# Side-chain replacements in an antibody Fv against a plasmid stabilization system protein

Target, a plasmid stabilization system protein from Pseudomonadota: MPRIIITEGATQGLERCRLFLAEKSPLAAARAARAIAQQFELLETEPEIGRPWEEFPQLRELLIPFGDSGFVALYRYEPNDNALYVLAFRHQKEAGY

Starting Fv, with VH and VL each numbered sequentially: VH: EVQLVQSGAEVKKPGSSVKVSCKASGGNFNNHPYSWVRQAPGQGLEWMGVILPLLDLTNYAQKFQGRVTITADESTSTAYMELSSLRSEDTAVYYCARREELINLYDSWGQGTLVTVSS VL: NFMLTQPHSVSESPGKTVTISCTRSSGSIGDSDVQWYQQRPGSAPTTVIYEDSKRPSGVPDRFSGSIDSSSNSASLTISGLKTEDEADYYCQSFDNSLIQYVFGGGTKLTVL

Here is the predicted structure of the unmutated complex.
Amino acid sequence: MPRIIITEGATQGLERCRLFLAEKSPLAAARAARAIAQQFELLETEPEIGRPWEEFPQLRELLIPFGDSGFVALYRYEPNDNALYVLAFRHQKEAGY
Amino acid sequence: EVQLVQSGAEVKKPGSSVKVSCKASGGNFNNHPYSWVRQAPGQGLEWMGVILPLLDLTNYAQKFQGRVTITADESTSTAYMELSSLRSEDTAVYYCARREELINLYDSWGQGTLVTVSS
Amino acid sequence: NFMLTQPHSVSESPGKTVTISCTRSSGSIGDSDVQWYQQRPGSAPTTVIYEDSKRPSGVPDRFSGSIDSSSNSASLTISGLKTEDEADYYCQSFDNSLIQYVFGGGTKLTVL
């Protein structure tokens, strides 16, 4: 199983989403954190589940369902390093970044 | 909110090289792909290549492979496109464009840089 | 590798509807997402449709995109035409074998 590595860019996206949700509902933020953690655990067992990225097909997008919307993570799976790098993260309904 | 500001117009002789800059202000420079697109006078759009600065990954259109080099300087939030062995048919406006991190949307474009190749 | 073919020009009256086609020469139009760009004279392009049919924030809902597998084409439809819609329009798709974007030749829309 690959080691999951959260990069600085993904950490910034995760924090942005947490703060946005926590400001509206601390309970929603906690539930979102659990949903995200469960999907990152899924990447440990199914690292190729995300949609490949056209410009860089070694990169993949993972949709993480949450309520009537969700989150999107950009990641790169490196089987030769036994590692998976989460590179970016956003709420699906954010207008870009 | 994000602005892409390109370097000024250039006049070059055939056989020389040109390096166009694209400075991004605001946002996460490293996490966005940056594409270069050119447009010859009176002609359509032509994709040249892309860089993802976070991983220093590049891909180039087959037509420009061997003549184009796309780079990024993370400390200045600037992408560069260098085109070598210039010919008169390389006369064009060169645009940089920033892709959204997680969707296939190029929603920020530089103002364009006119490169004229003449003897 | 493939080409995307667009009509050179189209024209229509204000308030009417125009459709601009984008036909893929080989392989399936459905193999990759299609984007549509608007370009006014002297300006950089802007995106009006991405991922076949989605509109960026700020693009009016009178702009729509669609795919027709039977004709191997994409279409940009602009309803309720306004004089401000007068521009060049480009389709774009991705060549998965060459790992590169392909633009259509462009269509000049005139609103008379």

All structures and outcomes here are computed predictions, with nothing measured in the laboratory.

(1) The first round changes VH Arg99 to His and VH Leu102 to Gln, both in CDR-H3. In the starting design, Arg99 lies against target Trp53 and forms salt bridges with target Glu55 and Glu61, while Leu102 rests on target Val72, Leu74 and Arg90. Predicted affinity is far lower, and the starting Fv remains the working design. The variant cannot be placed reliably on the target. Losing a positive charge and a hydrophobic contact together is a plausible cause, but the two effects cannot be separated.

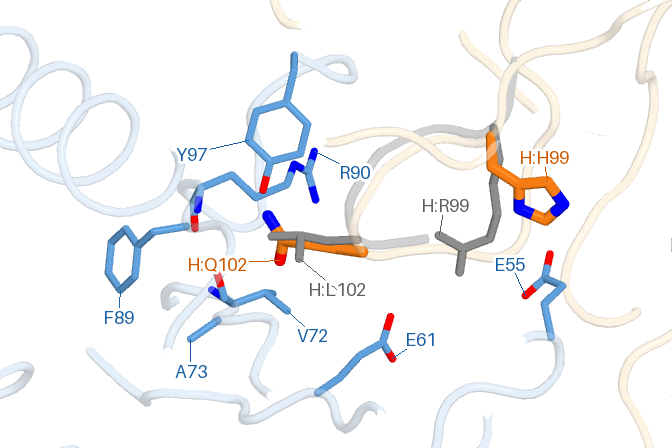
VH Arg99 to His and Leu102 to Gln, overlaid on the earlier pose, with old side chains gray, new ones orange and target residues, including Glu55, Glu61, Val72 and Arg90, blue. Dashes in these pictures mark polar contacts in a single prediction; the text follows the consensus of the predictions, so the two can differ.

(2) VH Arg99 to His is now paired with VH Leu102 to Tyr, altering the same salt bridges and hydrophobic contacts. This variant is predicted to bind far worse and is set aside. No dependable binding geometry emerges. Histidine is short and mostly neutral, so it is probably a poor partner for the glutamates, although the bulky tyrosine may also contribute.

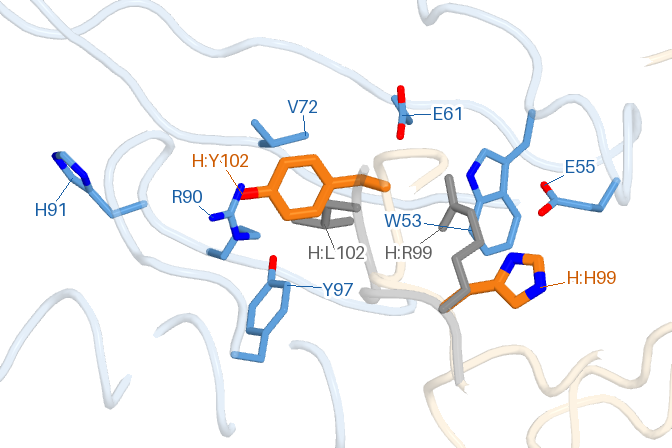
VH Arg99 to His and Leu102 to Tyr, overlaid on the earlier pose near target Trp53, Glu55, Glu61, Val72 and Arg90.

(3) This round combines VH Pro33 to Leu in CDR-H1 with VH Leu54 to Asp in CDR-H2. The proline touches target Trp53, and the original leucine touches target Leu87. Predicted affinity is about the same, and neither replacement is kept. VH Leu33 reaches target Glu55 and Phe56 as well as Trp53, whereas VH Asp54 has no stable partner and VH Asn104 loses its hydrogen bond to target Glu54. The gains and losses may cancel, or each may matter little.

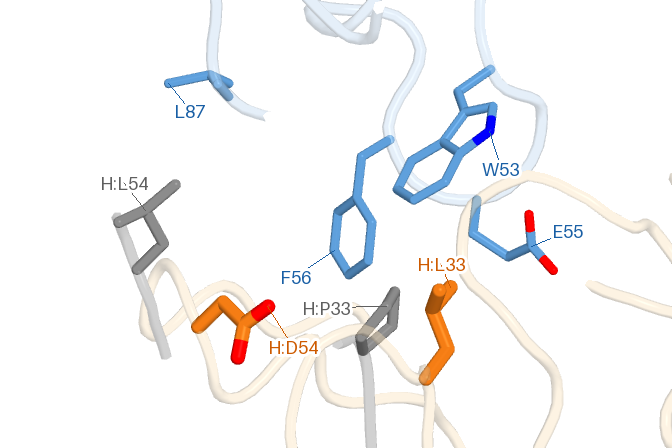
VH Pro33 to Leu and Leu54 to Asp, with target Trp53, Glu55, Phe56 and Leu87.

(4) VH Glu101 to Tyr alters a CDR-H3 residue that only grazes target Trp53, Leu74 and Ala88. The variant performs on a par with the working design in silico and is not adopted. The tyrosine lies against target Arg90 and hydrogen-bonds to it, so an added contact does not necessarily bring a predicted benefit.

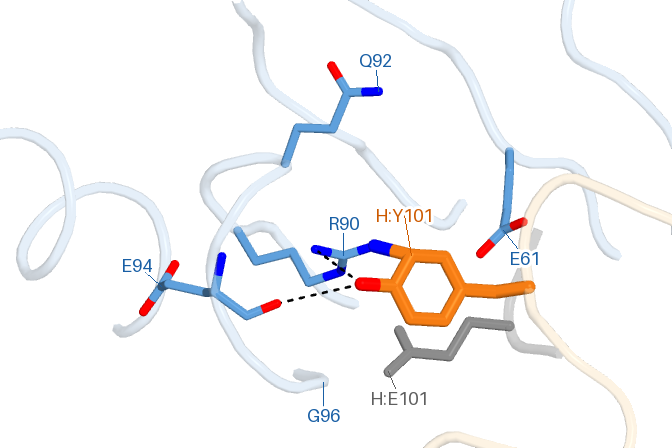
VH Glu101 to Tyr, with the earlier binder overlaid on the new pose near target Glu61, Arg90 and Gln92.

(5) The replacement is VH Leu57 to Met, in CDR-H2, where the leucine contacts target Phe56. Predicted affinity is higher, and the variant becomes the working design. The methionine keeps that contact and extends to target Gln58 and Leu59. Elsewhere, VH Asn31 meets target Tyr97, and VH Leu102 gains a backbone hydrogen bond to target Arg51. A longer, unbranched side chain probably adapts more easily to the surface around the phenylalanine.

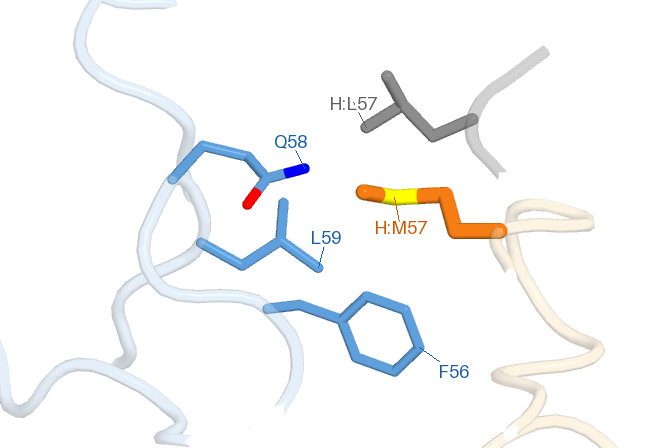
VH Leu57 to Met, with target Phe56, Gln58 and Leu59.

(6) VL Ser32 to Ala removes a hydroxyl from a CDR-L1 residue in marginal contact with target Glu54. Predicted binding is essentially unchanged, so the serine stays. The alanine is just as peripheral, although neighboring VL Asp33 gains a backbone hydrogen bond to target Glu54. The hydroxyl appears to contribute little.

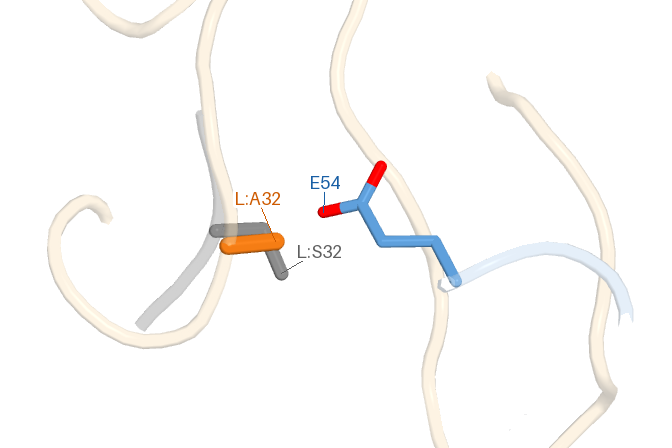
VL Ser32 to Ala, beside target Glu54.

(7) VH Met57 to Leu is combined with VH Tyr106 to Asp in CDR-H3. The methionine spans target Phe56, Gln58 and Leu59, and the tyrosine hydrogen-bonds to target Glu55. The pair underperforms in silico and is dropped. The leucine reaches only target Phe56, and the aspartate makes no lasting contact. The Fv also shifts, gaining contacts with target Ala95 and Tyr97 but losing, among others, a salt bridge from VH Glu101 to target Arg90. Both replacements may contribute, since one undoes round 5 and the other trades a hydrogen-bond donor for a negative charge near an acidic loop.

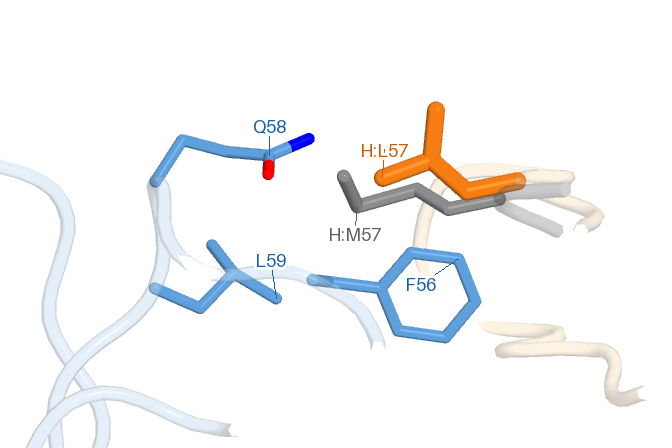
VH Met57 to Leu, with target Phe56, Gln58 and Leu59.

(8) VH Pro33 to Val exchanges the ring that sits against target Trp53 for a small branched side chain. The variant is predicted to bind about as well as the working design, which keeps its proline. The valine touches target Trp53 and Glu55. Together with round 3, this suggests that the site can accept other aliphatic residues without gaining from them.

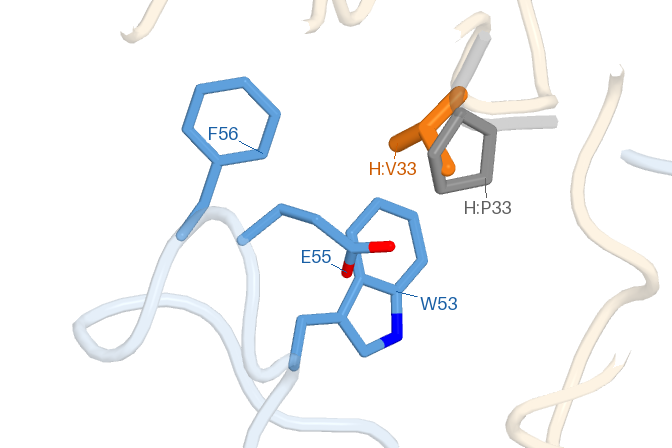
VH Pro33 to Val, with target Trp53, Glu55 and Phe56.

(9) This round makes VH Arg99 to Lys. In the working design, the arginine forms a salt bridge with target Glu55. The lysine variant is predicted to bind better and is carried forward. It preserves the salt bridge and also lies along the glutamate. Nearby, VH Glu101 settles against target Arg90, while VH Leu102 gains contact with target Leu63 and a backbone hydrogen bond to target Glu61. The slimmer cation may let CDR-H3 seat more closely while still pairing with the acidic loop.

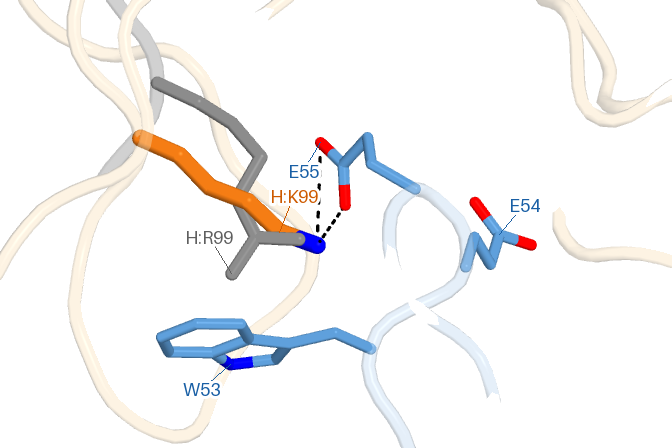
VH Arg99 to Lys, with target Trp53, Glu54 and Glu55.

(10) VH Leu52 to Ile in CDR-H2 accompanies VH Glu100 to Ala in CDR-H3. The leucine contacts target Trp53 and Phe56, and the glutamate has no consistent target partner. The variant outperforms the working design in silico and takes its place. The isoleucine keeps both aromatic contacts and adds target Leu59, the alanine brushes target Glu61, and VH Lys99 now meets target Trp53. A better hydrophobic fit, less negative charge near target Glu61, or both could be responsible.

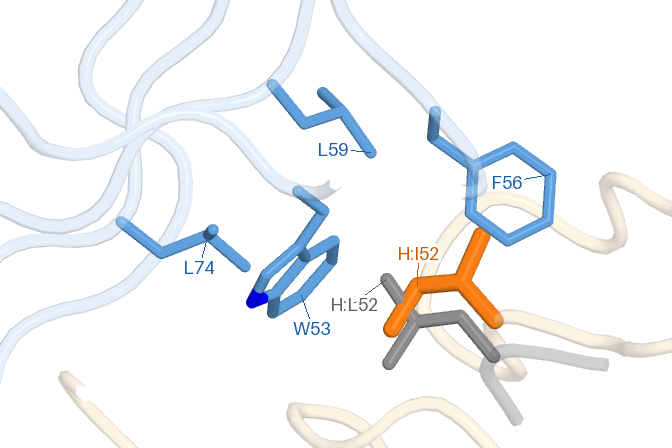
VH Leu52 to Ile, with target Trp53, Phe56, Leu59 and Leu74.

(11) VH Leu102 to Gly removes a side chain that now rests on target Glu61, Leu63 and Val72, at a position with backbone hydrogen bonds to target Arg51 and Glu61. Predicted affinity is much lower, and the leucine is retained. The bound arrangement is too uncertain to assign contacts. Glycine cannot cover the target's hydrophobic strand surface, and its flexibility may also loosen the loop.

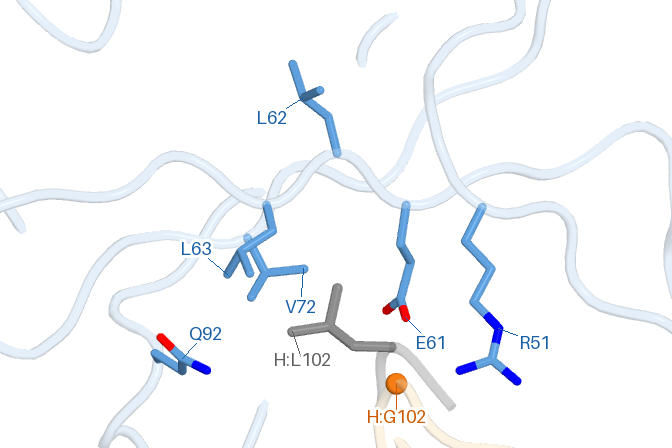
VH Leu102 to Gly, with target Arg51, Glu61, Leu63 and Val72.

(12) The replacements are VH Asn31 to Trp in CDR-H1 and VH Leu102 to Met. The asparagine lightly touches target Trp53, Leu74 and Ala88, and the leucine covers target Glu61, Leu63 and Val72. Little changes in predicted affinity, and the working design stands. The methionine keeps the backbone hydrogen bonds and the contacts with target Glu61 and Leu63. The tryptophan lies across target Val72, Ala88, Phe89 and Arg90, while other contacts are both gained and lost. Methionine seems a workable substitute here, although the tryptophan could be masking a cost.

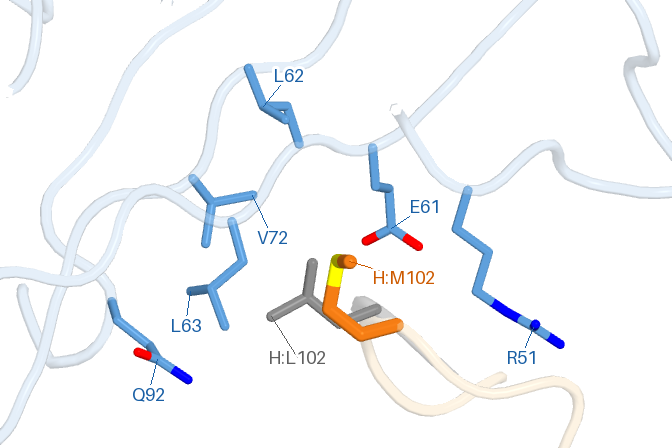
VH Leu102 to Met, with target Arg51, Glu61, Leu63 and Val72.

(13) VH Leu102 to Tyr is made alone, at the same site over target Glu61, Leu63 and Val72. It underperforms by a wide margin in silico and is discarded. The tyrosine still touches target Glu61 and Val72 and hydrogen-bonds to target Arg90, but it loses target Leu63 and the backbone hydrogen bond to Glu61. VH Lys99 also parts from target Trp53. The rigid ring probably fits poorly where a pliable aliphatic chain can settle. Tyrosine alone might therefore account for the outcome of round 2.

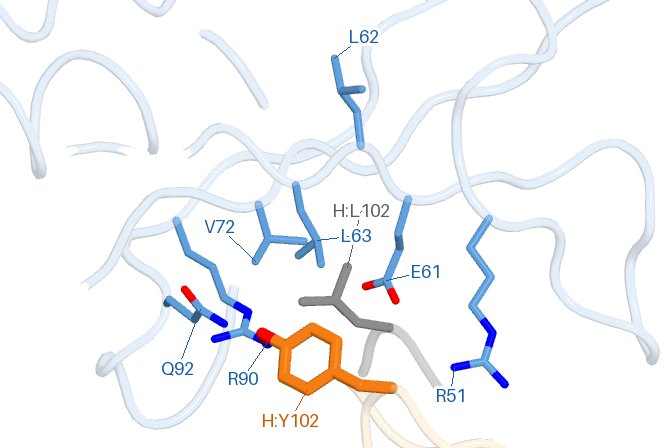
VH Leu102 to Tyr, with target Arg51, Glu61, Leu63, Val72 and Arg90.

(14) VH Pro33 to Ile is paired with VH Met57 to Leu. In the working design, these positions touch target Trp53 and Phe56, respectively. The variant is predicted to bind worse and is not kept. Both new residues have the same partners as before, so their own contacts do not explain the result. Elsewhere, packing is lost between VH Leu54 and target Leu87, VH Lys99 and target Trp53, and VH Tyr106 and target Glu55. Round 5 makes the loss of methionine a plausible contributor, but the isoleucine is not tested alone.

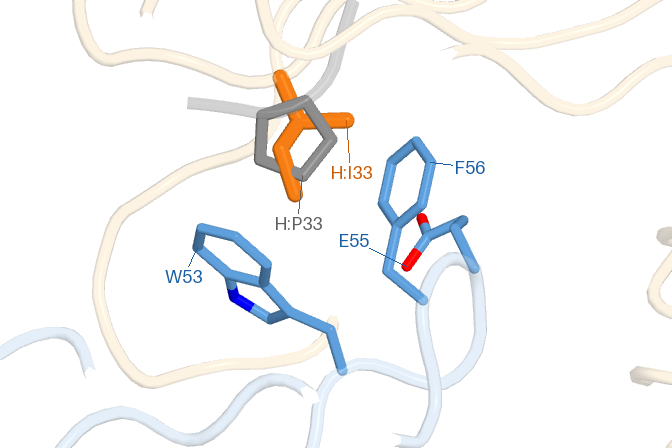
VH Pro33 to Ile, with target Trp53, Glu55 and Phe56.

(15) VH Val50 to Phe enlarges a CDR-H2 residue that sits against target Glu55 and Phe56. Predicted affinity is far lower, and the valine stays. The variant has no well-defined placement on the target. A likely explanation is that the phenyl ring needs more room than exists against this target loop.

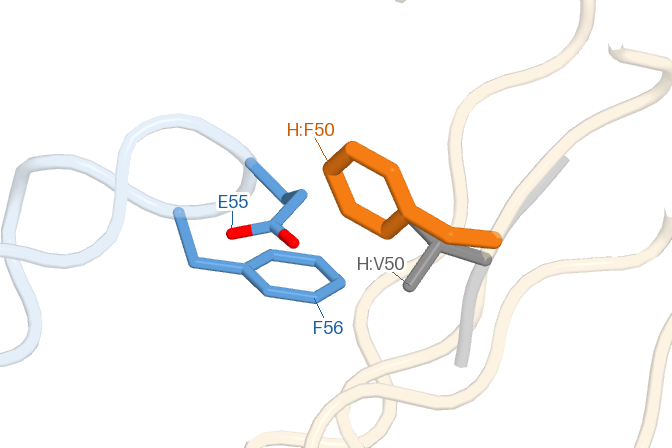
VH Val50 to Phe, overlaid on the earlier pose beside target Glu55 and Phe56.

The best design overall is the working design from round 10, which carries VH Leu52 to Ile, Leu57 to Met, Arg99 to Lys and Glu100 to Ala, with VL unchanged. It is predicted to bind far better than the starting Fv, although confidence in its modelled interface is only moderate.

Its sequence is: VH: EVQLVQSGAEVKKPGSSVKVSCKASGGNFNNHPYSWVRQAPGQGLEWMGVIIPLLDMTNYAQKFQGRVTITADESTSTAYMELSSLRSEDTAVYYCARKAELINLYDSWGQGTLVTVSS VL: NFMLTQPHSVSESPGKTVTISCTRSSGSIGDSDVQWYQQRPGSAPTTVIYEDSKRPSGVPDRFSGSIDSSSNSASLTISGLKTEDEADYYCQSFDNSLIQYVFGGGTKLTVL

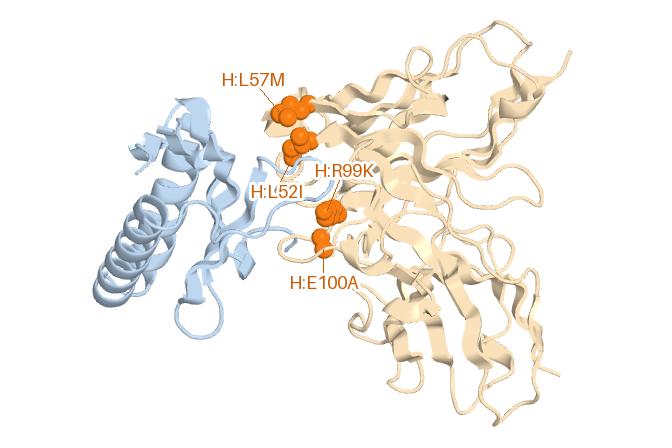
The whole final complex, with the target pale blue, the Fv pale orange and side chains that differ from the start as orange spheres.

For this target, the predictions favor aliphatic side chains around its Trp53, Phe56 and Leu59. These are a compact residue such as Pro or Val at VH 33, a small one such as Val at VH 50, Met at VH 57, and Ile at VH 52, tested only together with Ala at VH 100. On the target strands bearing Glu61, Leu63 and Val72, they favor Leu, or possibly Met, at VH 102, with its backbone hydrogen bonds intact.

At target Glu54 and Glu55, they favor a cation and hydrogen-bond donors. Lys is preferred to Arg at VH 99, and VH Asn104, VH Tyr106 and VL Tyr101 supply the hydrogen bonds. The predictions argue against Phe at VH 50 and Gly or Tyr at VH 102. On the weaker evidence of paired replacements, they also disfavor His at VH 99, Gln at VH 102 and Asp at VH 106. Larger residues at VH 31 and VH 101 add contacts without an evident gain, while the predicted improvements come mostly from modest changes of shape that preserve the chemistry of an existing contact.